The starting design was an antibody Fv directed at a DUF721 domain-containing protein from Nitrospirota. All structures and binding effects described here were predicted by computation, and none was measured.

Target sequence: MKTSLRVNSSDIPLNVFTQEYIANVLFGIVRSFGPDAKEINLIIDAGILSIGTDRGPLKLRKDFSRQLIHNTIKGMLSPLKGVLWLENITISSRKTHKQAAVGDRK

Starting design: VH: QVQLVQSGAEVKKPGASVKVSCKASGFNLTELVIHWVRQAPGQRLEWMGWINFNSGKTIYDAKFQGRVTITRDTSASTAYMELSSLRSEDTAVYYCARKDADINTFDVWGQGTLVTVSS VL: DIVMTQSPDSLAVSLGERATINCKSSQSLSLSFGELSPLAWYQQKPGQPPKLLIYWASYRASGVPDRFSGSGSGTDFTLTISSLQAEDVAVYYCKQFLYPYTFGGGTKVEIK

Predicted structure:
Amino acid sequence: MKTSLRVNSSDIPLNVFTQEYIANVLFGIVRSFGPDAKEINLIIDAGILSIGTDRGPLKLRKDFSRQLIHNTIKGMLSPLKGVLWLENITISSRKTHKQAAVGDRK
Amino acid sequence: QVQLVQSGAEVKKPGASVKVSCKASGFNLTELVIHWVRQAPGQRLEWMGWINFNSGKTIYDAKFQGRVTITRDTSASTAYMELSSLRSEDTAVYYCARKDADINTFDVWGQGTLVTVSS
Amino acid sequence: DIVMTQSPDSLAVSLGERATINCKSSQSLSLSFGELSPLAWYQQKPGQPPKLLIYWASYRASGVPDRFSGSGSGTDFTLTISSLQAEDVAVYYCKQFLYPYTFGGGTKVEIK
């Protein structure tokens, strides 16, 4: 799995472990709403979270669900160096065919 | 039914300021973010900044930093955009817009406010 | 800032024919690759605000006719009008919604 991160107009370099960690979190979140997605774009902008997938935009109708995801993302990113304020966040994660057999780590 | 209704057209001299209002109806104000976008005649749309209605927090595009001030009055459900030190290049239609969280772009627009800057 | 470049600046198309509008970003809108990009298309008629047509590169907004379709990924995006109607005469803009937001220069579509 691969992940790219942009914060406040800056691309944030991520090592392979961090890319996979973030990707697993994002795909777990999306799977909880049903789609078997291969690609996720998560955007937090002006305090508003949106999620697009290759299976369509994710409709987050419950305020609790939106806040839960928002806080999960901010908590996950807060330890990263060079991220002083989390105003505009874009996370893109995708499955690769090289990672199709990651195994059943449950 | 949601809508954004803007104040009327304005004519200004160079060096003056203009303040455009945007009244929001039918929105949940705790989730409302109002963006401001302008369009000079025959030119592309230009994003200027946003305000979160709930927190009052603002972000401005670098091109307008120092000249633009975006505010809101929660009791009036109204956002304001003020642009100072006006120049002829600021002649444009000014729009307010709401960004929808699920589609992640502007789906509701105000009718636009023409601001003309002439000597 | 991500620069959005549209082509052509204008085009004339016969009624019922296909119109194709291109939009190119100065950097990839999907940070790795992706069929789902944070890109929208707007239609604007004289004296009116923009109207949303396409979001997330390929999804039609509510009430938008099936003749409008969006495609593309990475840096290259296309709006297609499969059978041009008289009411489709307008200027079309692409917009990316990564911070900070930027619009394309527009493509004016006319009846030939």

Residues are numbered sequentially along each chain. The light-chain CDR-L1 loop lay across the target's strands, from Ser4 and Arg94 to Glu39 and Asn41, while CDR-L2 covered target Ile43 and Pro57. Heavy-chain Val33, Trp50 and Asn52 surrounded target Ala46. Heavy-chain Lys57, Lys99 and Asp102 formed salt bridges with target Glu87, Asp45 and Arg66, respectively.

## Design 1: light-chain S37L

Light-chain Ser37, in CDR-L1, only grazed target Asn41. The S37L replacement was predicted to be about neutral for affinity and was not kept. Leucine made the same marginal contact, suggesting that its extra bulk found little to pack against.

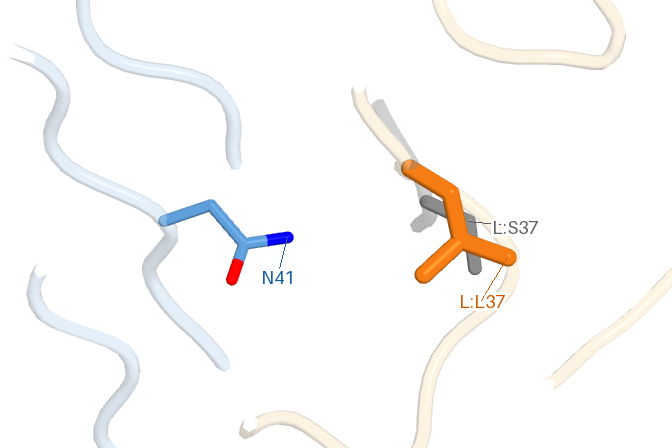
Light-chain S37L near target Asn41, with the old side chain in gray, the new one in orange and target residues in blue. Each close-up shows one of several predicted models, with close polar atoms joined by dashes; only those that persist from model to model count as bonds in the text.

## Design 2: light-chain Y99G

Light-chain Tyr99, in CDR-L3, rested on target Asn88 and hydrogen-bonded through its backbone to target Ser9. Carrying Y99G, the binder was predicted to attach less firmly, so tyrosine stayed. The complex could not be modelled reliably, leaving lost ring packing and a looser backbone as possible but unconfirmed causes.

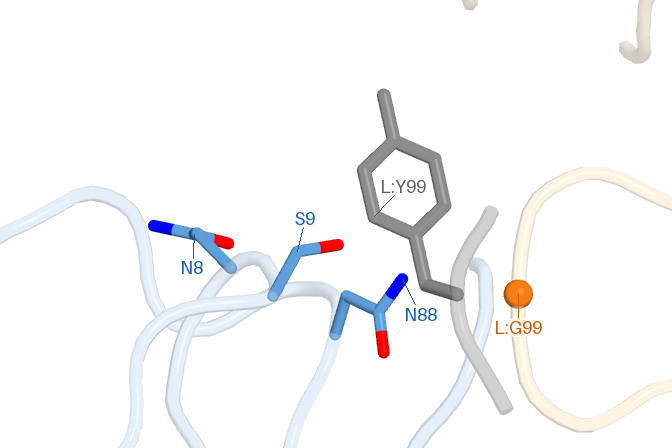
Light-chain Y99G with target Asn8, Ser9 and Asn88.

## Design 3: heavy-chain W50G

Heavy-chain Trp50, in CDR-H2, lay against target Ala46. Given W50G, binding was expected to diminish, and the replacement was discarded. Again, no dependable binding arrangement emerged. Removing the large ring may have left a cavity beside target Ala46.

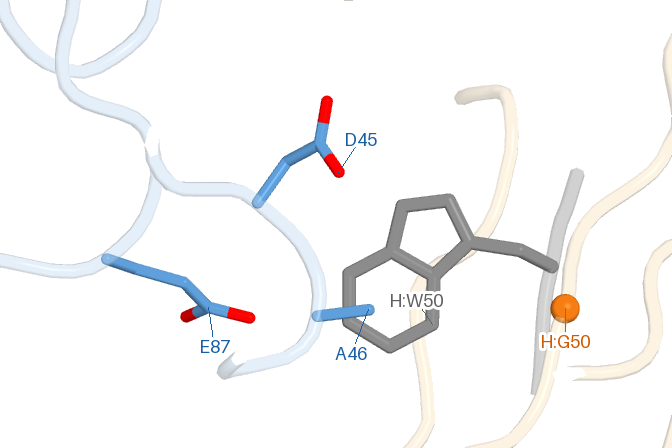
Heavy-chain W50G with target Asp45, Ala46 and Glu87.

## Design 4: heavy-chain E31T and light-chain F33A

Heavy-chain Glu31, in CDR-H1, held a negative charge close to that of target Asp63. Light-chain Phe33, in CDR-L1, leaned on target Glu39 and Arg94. Together, E31T and F33A were predicted to enhance affinity greatly, and this became the best design so far.

The threonine lightly touched target Ile48 and Asp63, and the alanine brushed target Lys2 and Arg94. Light-chain Ser32 and Leu36 gained backbone hydrogen bonds to target Arg94 and Glu39, respectively, although light-chain Leu31 lost some packing. Relief of charge repulsion and a resettling of CDR-L1 were both plausible causes, but neither replacement was tested alone.

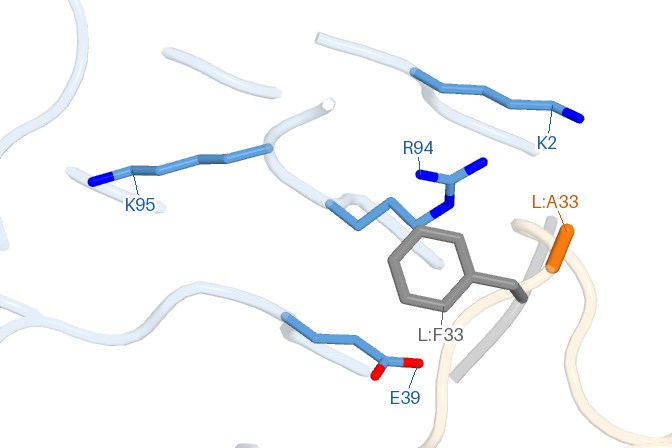
Light-chain F33A with target Lys2, Glu39, Arg94 and Lys95.

## Design 5: light-chain P38F

Light-chain Pro38, in CDR-L1, scarcely reached target Asn41. With P38F, the binder was predicted to attach more firmly than the best design so far, and the replacement was carried forward.

Phenylalanine packed against target Asn41, Ile43 and Thr90. Light-chain Leu31 regained its earlier packing, while a hydrogen bond from its backbone and the contacts of light-chain Ser32 with target Ser92 were lost. The ring probably covered a partly hydrophobic strand surface that proline had left unfilled.

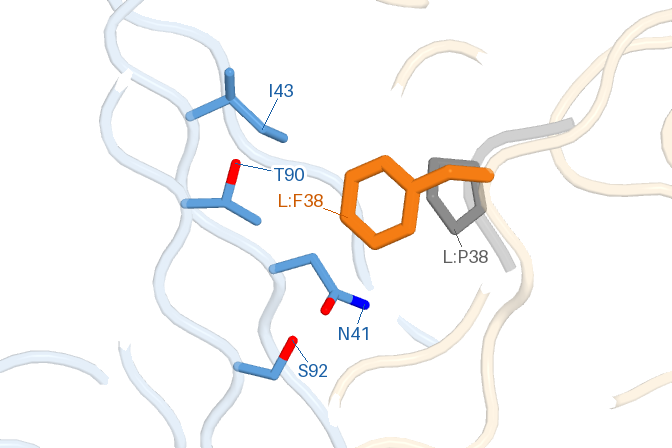
Light-chain P38F with target Asn41, Ile43, Thr90 and Ser92.

## Design 6: heavy-chain W50Y

Heavy-chain Trp50, which bore on target Ala46, was changed to tyrosine. Given W50Y, the expected binding was essentially unaltered, and tryptophan was retained. Tyrosine preserved the packing and added a hydrogen bond to the backbone of target Ala46. Taken with the glycine result, this suggested that the site needed bulk, which either aromatic side chain could supply.

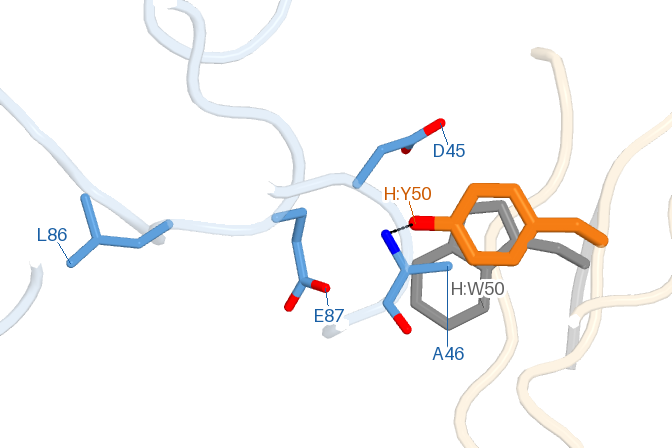
Heavy-chain W50Y with target Asp45, Ala46, Leu86 and Glu87.

## Design 7: heavy-chain A101T

Heavy-chain Ala101, in CDR-H3, made glancing contact with target Ile48, Leu49, Ser50 and Arg66. The A101T replacement was roughly neutral for computed affinity and was set aside. Threonine settled against target Ile48, but light-chain Trp56 shifted from target Asn41 and Ile43 toward Gly56 and Pro57, so gains and losses may have cancelled.

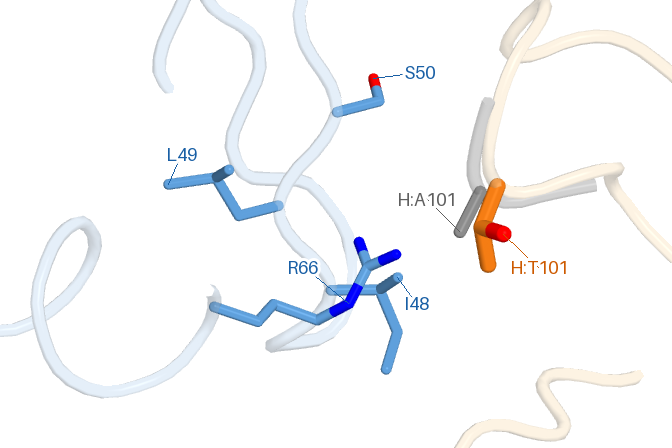
Heavy-chain A101T with target Ile48, Leu49, Ser50 and Arg66.

## Design 8: heavy-chain K99V and light-chain L31H

Heavy-chain Lys99, in CDR-H3, formed a salt bridge with target Asp45. Light-chain Leu31, in CDR-L1, nestled among target Ser4, Leu5, Arg6, Thr90 and Ser92. Carrying K99V and L31H, the binder was predicted to hold less firmly, and neither was kept.

Valine made no persistent target contact, and histidine retained only target Arg6, Thr90 and Ser92. Loss of the charge pair, a poorer fit of the polar ring, or both could have been responsible.

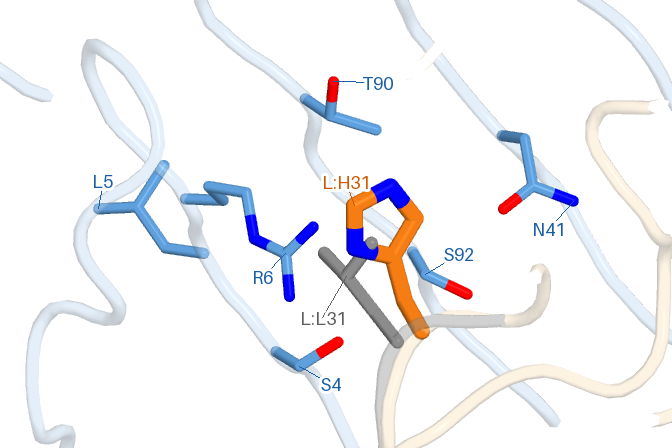
Light-chain L31H with target Ser4, Leu5, Arg6, Asn41, Thr90 and Ser92.

## Design 9: light-chain L36M

Light-chain Leu36, in CDR-L1, lay against target Glu39, Thr53 and Asp54, with a backbone hydrogen bond to that glutamate. Given L36M, binding was expected to improve, and this became the best design so far.

Methionine kept the same partners, so its contacts alone did not explain the gain. Its flexible, unbranched side chain may have allowed small adjustments elsewhere: light-chain Tyr59 gained a hydrogen bond to the backbone of target Thr53 and light-chain Leu98 met target Arg6, while light-chain Tyr55 eased off target Pro57.

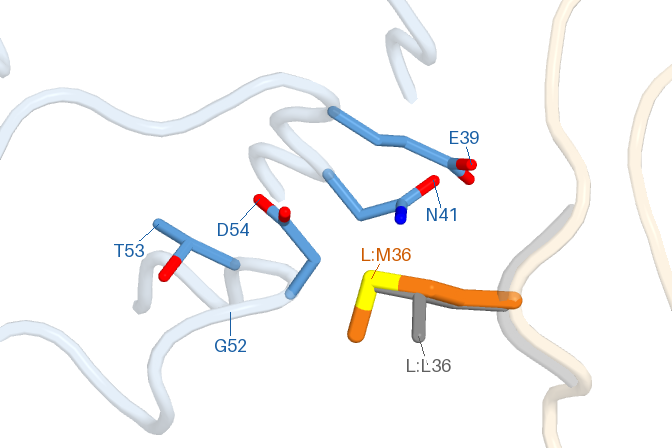
Light-chain L36M with target Glu39, Asn41, Gly52, Thr53 and Asp54.

## Design 10: heavy-chain N28E and N104S

Heavy-chain Asn28, in CDR-H1, just reached target Asp63. Heavy-chain Asn104, in CDR-H3, packed against target Ile43 and hydrogen-bonded to target Ser50. The N28E and N104S replacements were jointly about neutral for predicted affinity and were not adopted.

Glutamate found no stable partner, while serine kept the hydrogen bond without the packing. A smaller polar side chain therefore seemed adequate opposite target Ser50, although opposing effects within the pair could not be excluded.

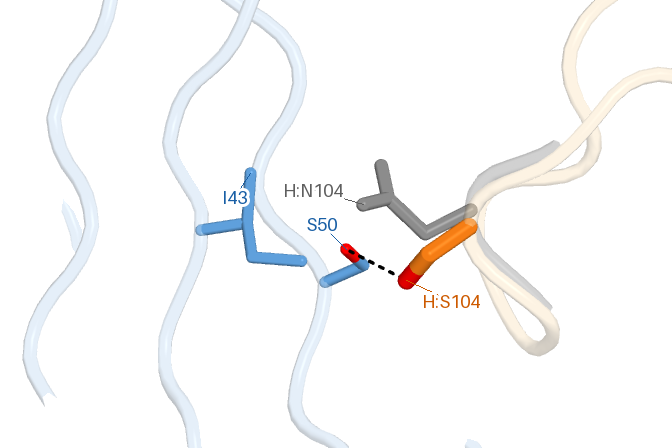
Heavy-chain N104S with target Ile43 and Ser50.

## Design 11: heavy-chain N52I

Heavy-chain Asn52, in CDR-H2, hydrogen-bonded to the backbone of target Ala46. With N52I, the binder was predicted to attach about as firmly, and asparagine remained. Isoleucine pressed against the same alanine, apparently exchanging a polar interaction for a nonpolar one of similar value.

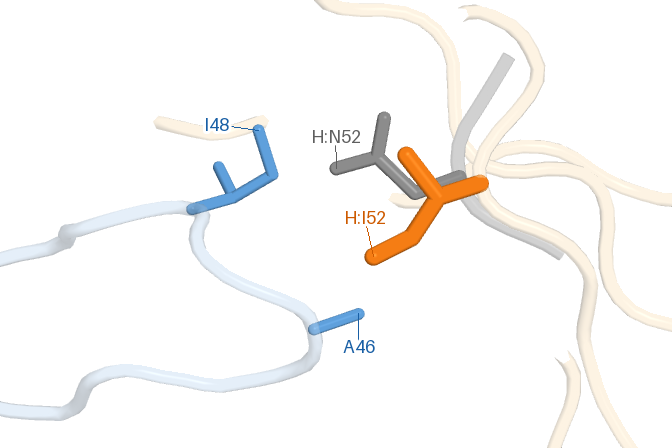
Heavy-chain N52I with target Ala46 and Ile48.

## Design 12: heavy-chain K99R

Heavy-chain Lys99, the salt-bridge partner of target Asp45, was changed to arginine. Given K99R, little change in binding was expected, and lysine was kept. Arginine preserved the bridge and added a hydrogen bond to the aspartate's backbone, while heavy-chain Asn104 lost its bond to target Ser50. Either positive side chain appeared to suit the site.

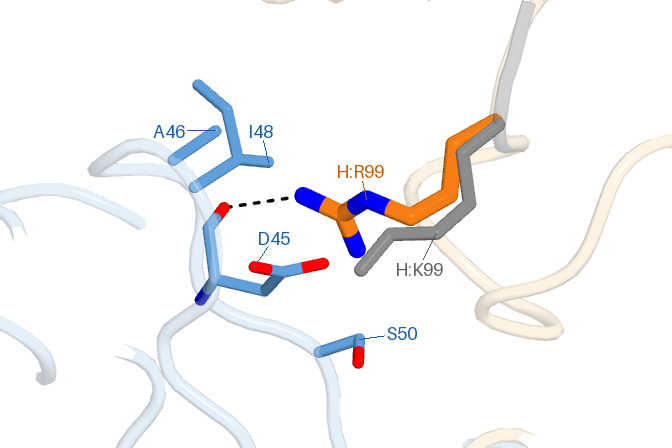
Heavy-chain K99R with target Asp45, Ala46, Ile48 and Ser50.

## Design 13: light-chain A33G

In the best design so far, light-chain Ala33 fitted against target Lys2, Thr3 and Ser4 and made backbone hydrogen bonds to target Ser4 and Arg94. The A33G replacement was close to neutral for modelled affinity and was not retained.

Glycine only skimmed target Arg94. However, light-chain Leu31 and Ser32 gained hydrogen bonds to target Ser4 and Ser92, respectively, suggesting that the loop compensated through neighbouring residues.

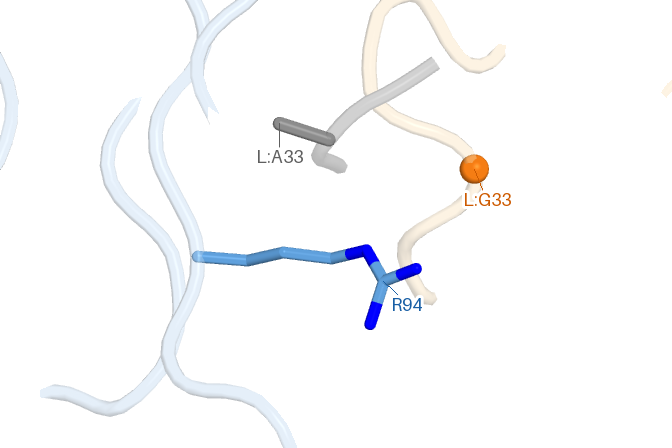
Light-chain A33G with target Arg94, the old binder being overlaid on the new pose.

## Design 14: heavy-chain I59A

Heavy-chain Ile59, in CDR-H2, rested against target Glu87. Carrying I59A, the binder was predicted to attach with similar firmness, and isoleucine was left in place. Alanine still contacted the glutamate, so the larger hydrophobic side chain probably added little beside this charged residue.

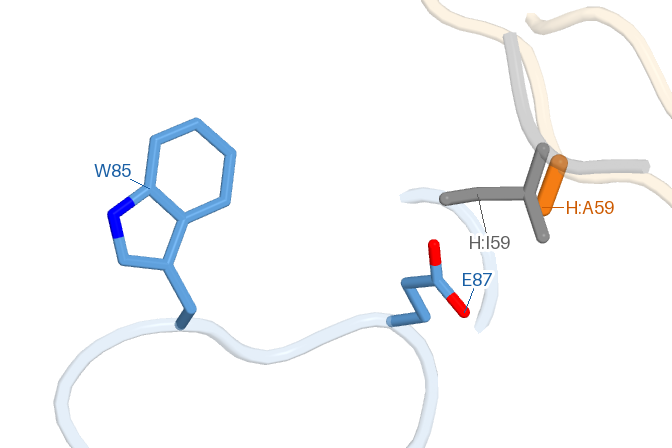
Heavy-chain I59A with target Trp85 and Glu87.

## Design 15: light-chain Y55M

Light-chain Tyr55, a framework residue, by now made only faint contact with target Pro57. Given Y55M, the expected binding was much the same, and the replacement was dropped. Methionine packed against the proline and heavy-chain Asp102 gained a hydrogen bond to the backbone of target Leu60. Light-chain Tyr59 lost its bond to target Thr53, possibly offsetting these gains.

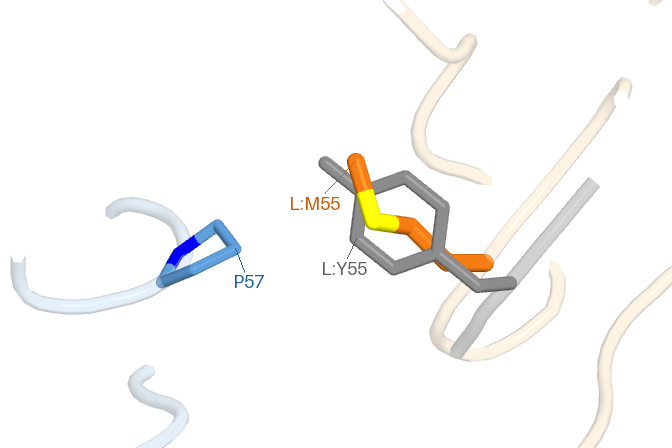
Light-chain Y55M with target Pro57.

## Design 16: heavy-chain I59K

Heavy-chain Ile59, lying on target Glu87, was changed to lysine. The I59K replacement had little effect on predicted affinity and was not carried forward. Lysine formed a salt bridge with the glutamate, while heavy-chain Asn104 lost its hydrogen bond to target Ser50. Since isoleucine, alanine and lysine fared alike, this position probably contributed little.

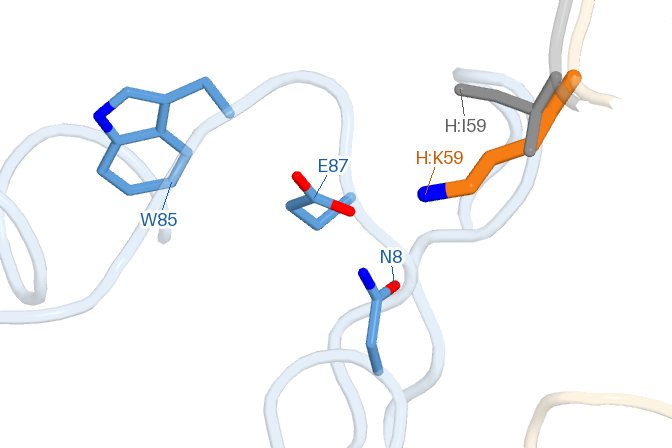
Heavy-chain I59K with target Asn8, Trp85 and Glu87.

## Design 17: light-chain F38L and Y99F

Light-chain Phe38 covered target Asn41, Ile43 and Thr90. Light-chain Tyr99 lay against target Asn8 and Asn88, with a backbone hydrogen bond to target Arg6. With F38L and Y99F, the binder was predicted to attach less firmly, and both were discarded.

Leucine reached only target Ile43, whereas the new phenylalanine kept all of the tyrosine's contacts. Hydrogen bonds to target Ser50 and Thr53 were also lost elsewhere. Reduced coverage at light-chain position 38 seemed the likelier cause, although the replacements were not separated.

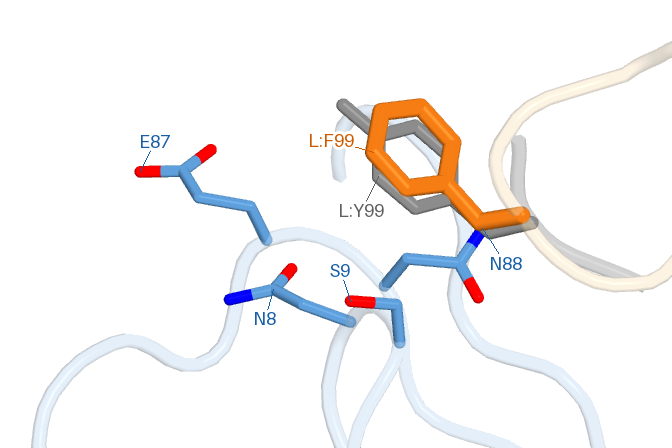
Light-chain Y99F with target Asn8, Ser9, Glu87 and Asn88.

## Final design and target preferences

Design 9 was the best overall, combining heavy-chain E31T with light-chain F33A, L36M and P38F. It was predicted to bind far better than the starting design, and its interface was modelled with confidence.

Final design: VH: QVQLVQSGAEVKKPGASVKVSCKASGFNLTTLVIHWVRQAPGQRLEWMGWINFNSGKTIYDAKFQGRVTITRDTSASTAYMELSSLRSEDTAVYYCARKDADINTFDVWGQGTLVTVSS VL: DIVMTQSPDSLAVSLGERATINCKSSQSLSLSAGEMSFLAWYQQKPGQPPKLLIYWASYRASGVPDRFSGSGSGTDFTLTISSLQAEDVAVYYCKQFLYPYTFGGGTKVEIK

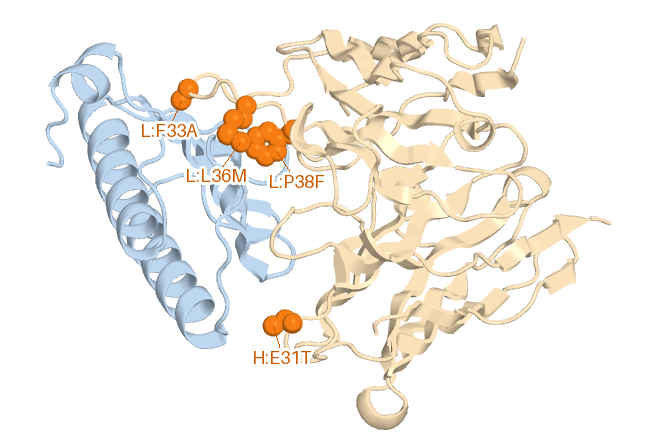
The whole final complex, with the target in pale blue, the binder in pale orange and the side chains that differ from the start as orange spheres.

The predictions favored a light-chain CDR-L1 fitted closely to the target's strands: phenylalanine at position 38 over target Asn41, Ile43 and Thr90, methionine at 36 beside target Glu39 and Thr53, and a small residue at 33. They also favored aromatic side chains at heavy-chain 50, against target Ala46, and light-chain 99, against target Asn88. Lysine or arginine suited heavy-chain 99 opposite target Asp45, leucine suited light-chain 31, and an uncharged residue suited heavy-chain 31 near target Asp63. These last three preferences, like that at light-chain 33, rested on paired replacements and were less certain.

Heavy-chain positions 52, 59, 101 and 104 and light-chain 55 tolerated the changes tried, and an added contact alone did not ensure better predicted binding. The computed outcomes argued against glycine at heavy-chain 50 or light-chain 99. More tentatively, they argued against placing a negative charge close to target Asp63, leaving target Asp45 without a positive partner, or shrinking the side chain at light-chain 38.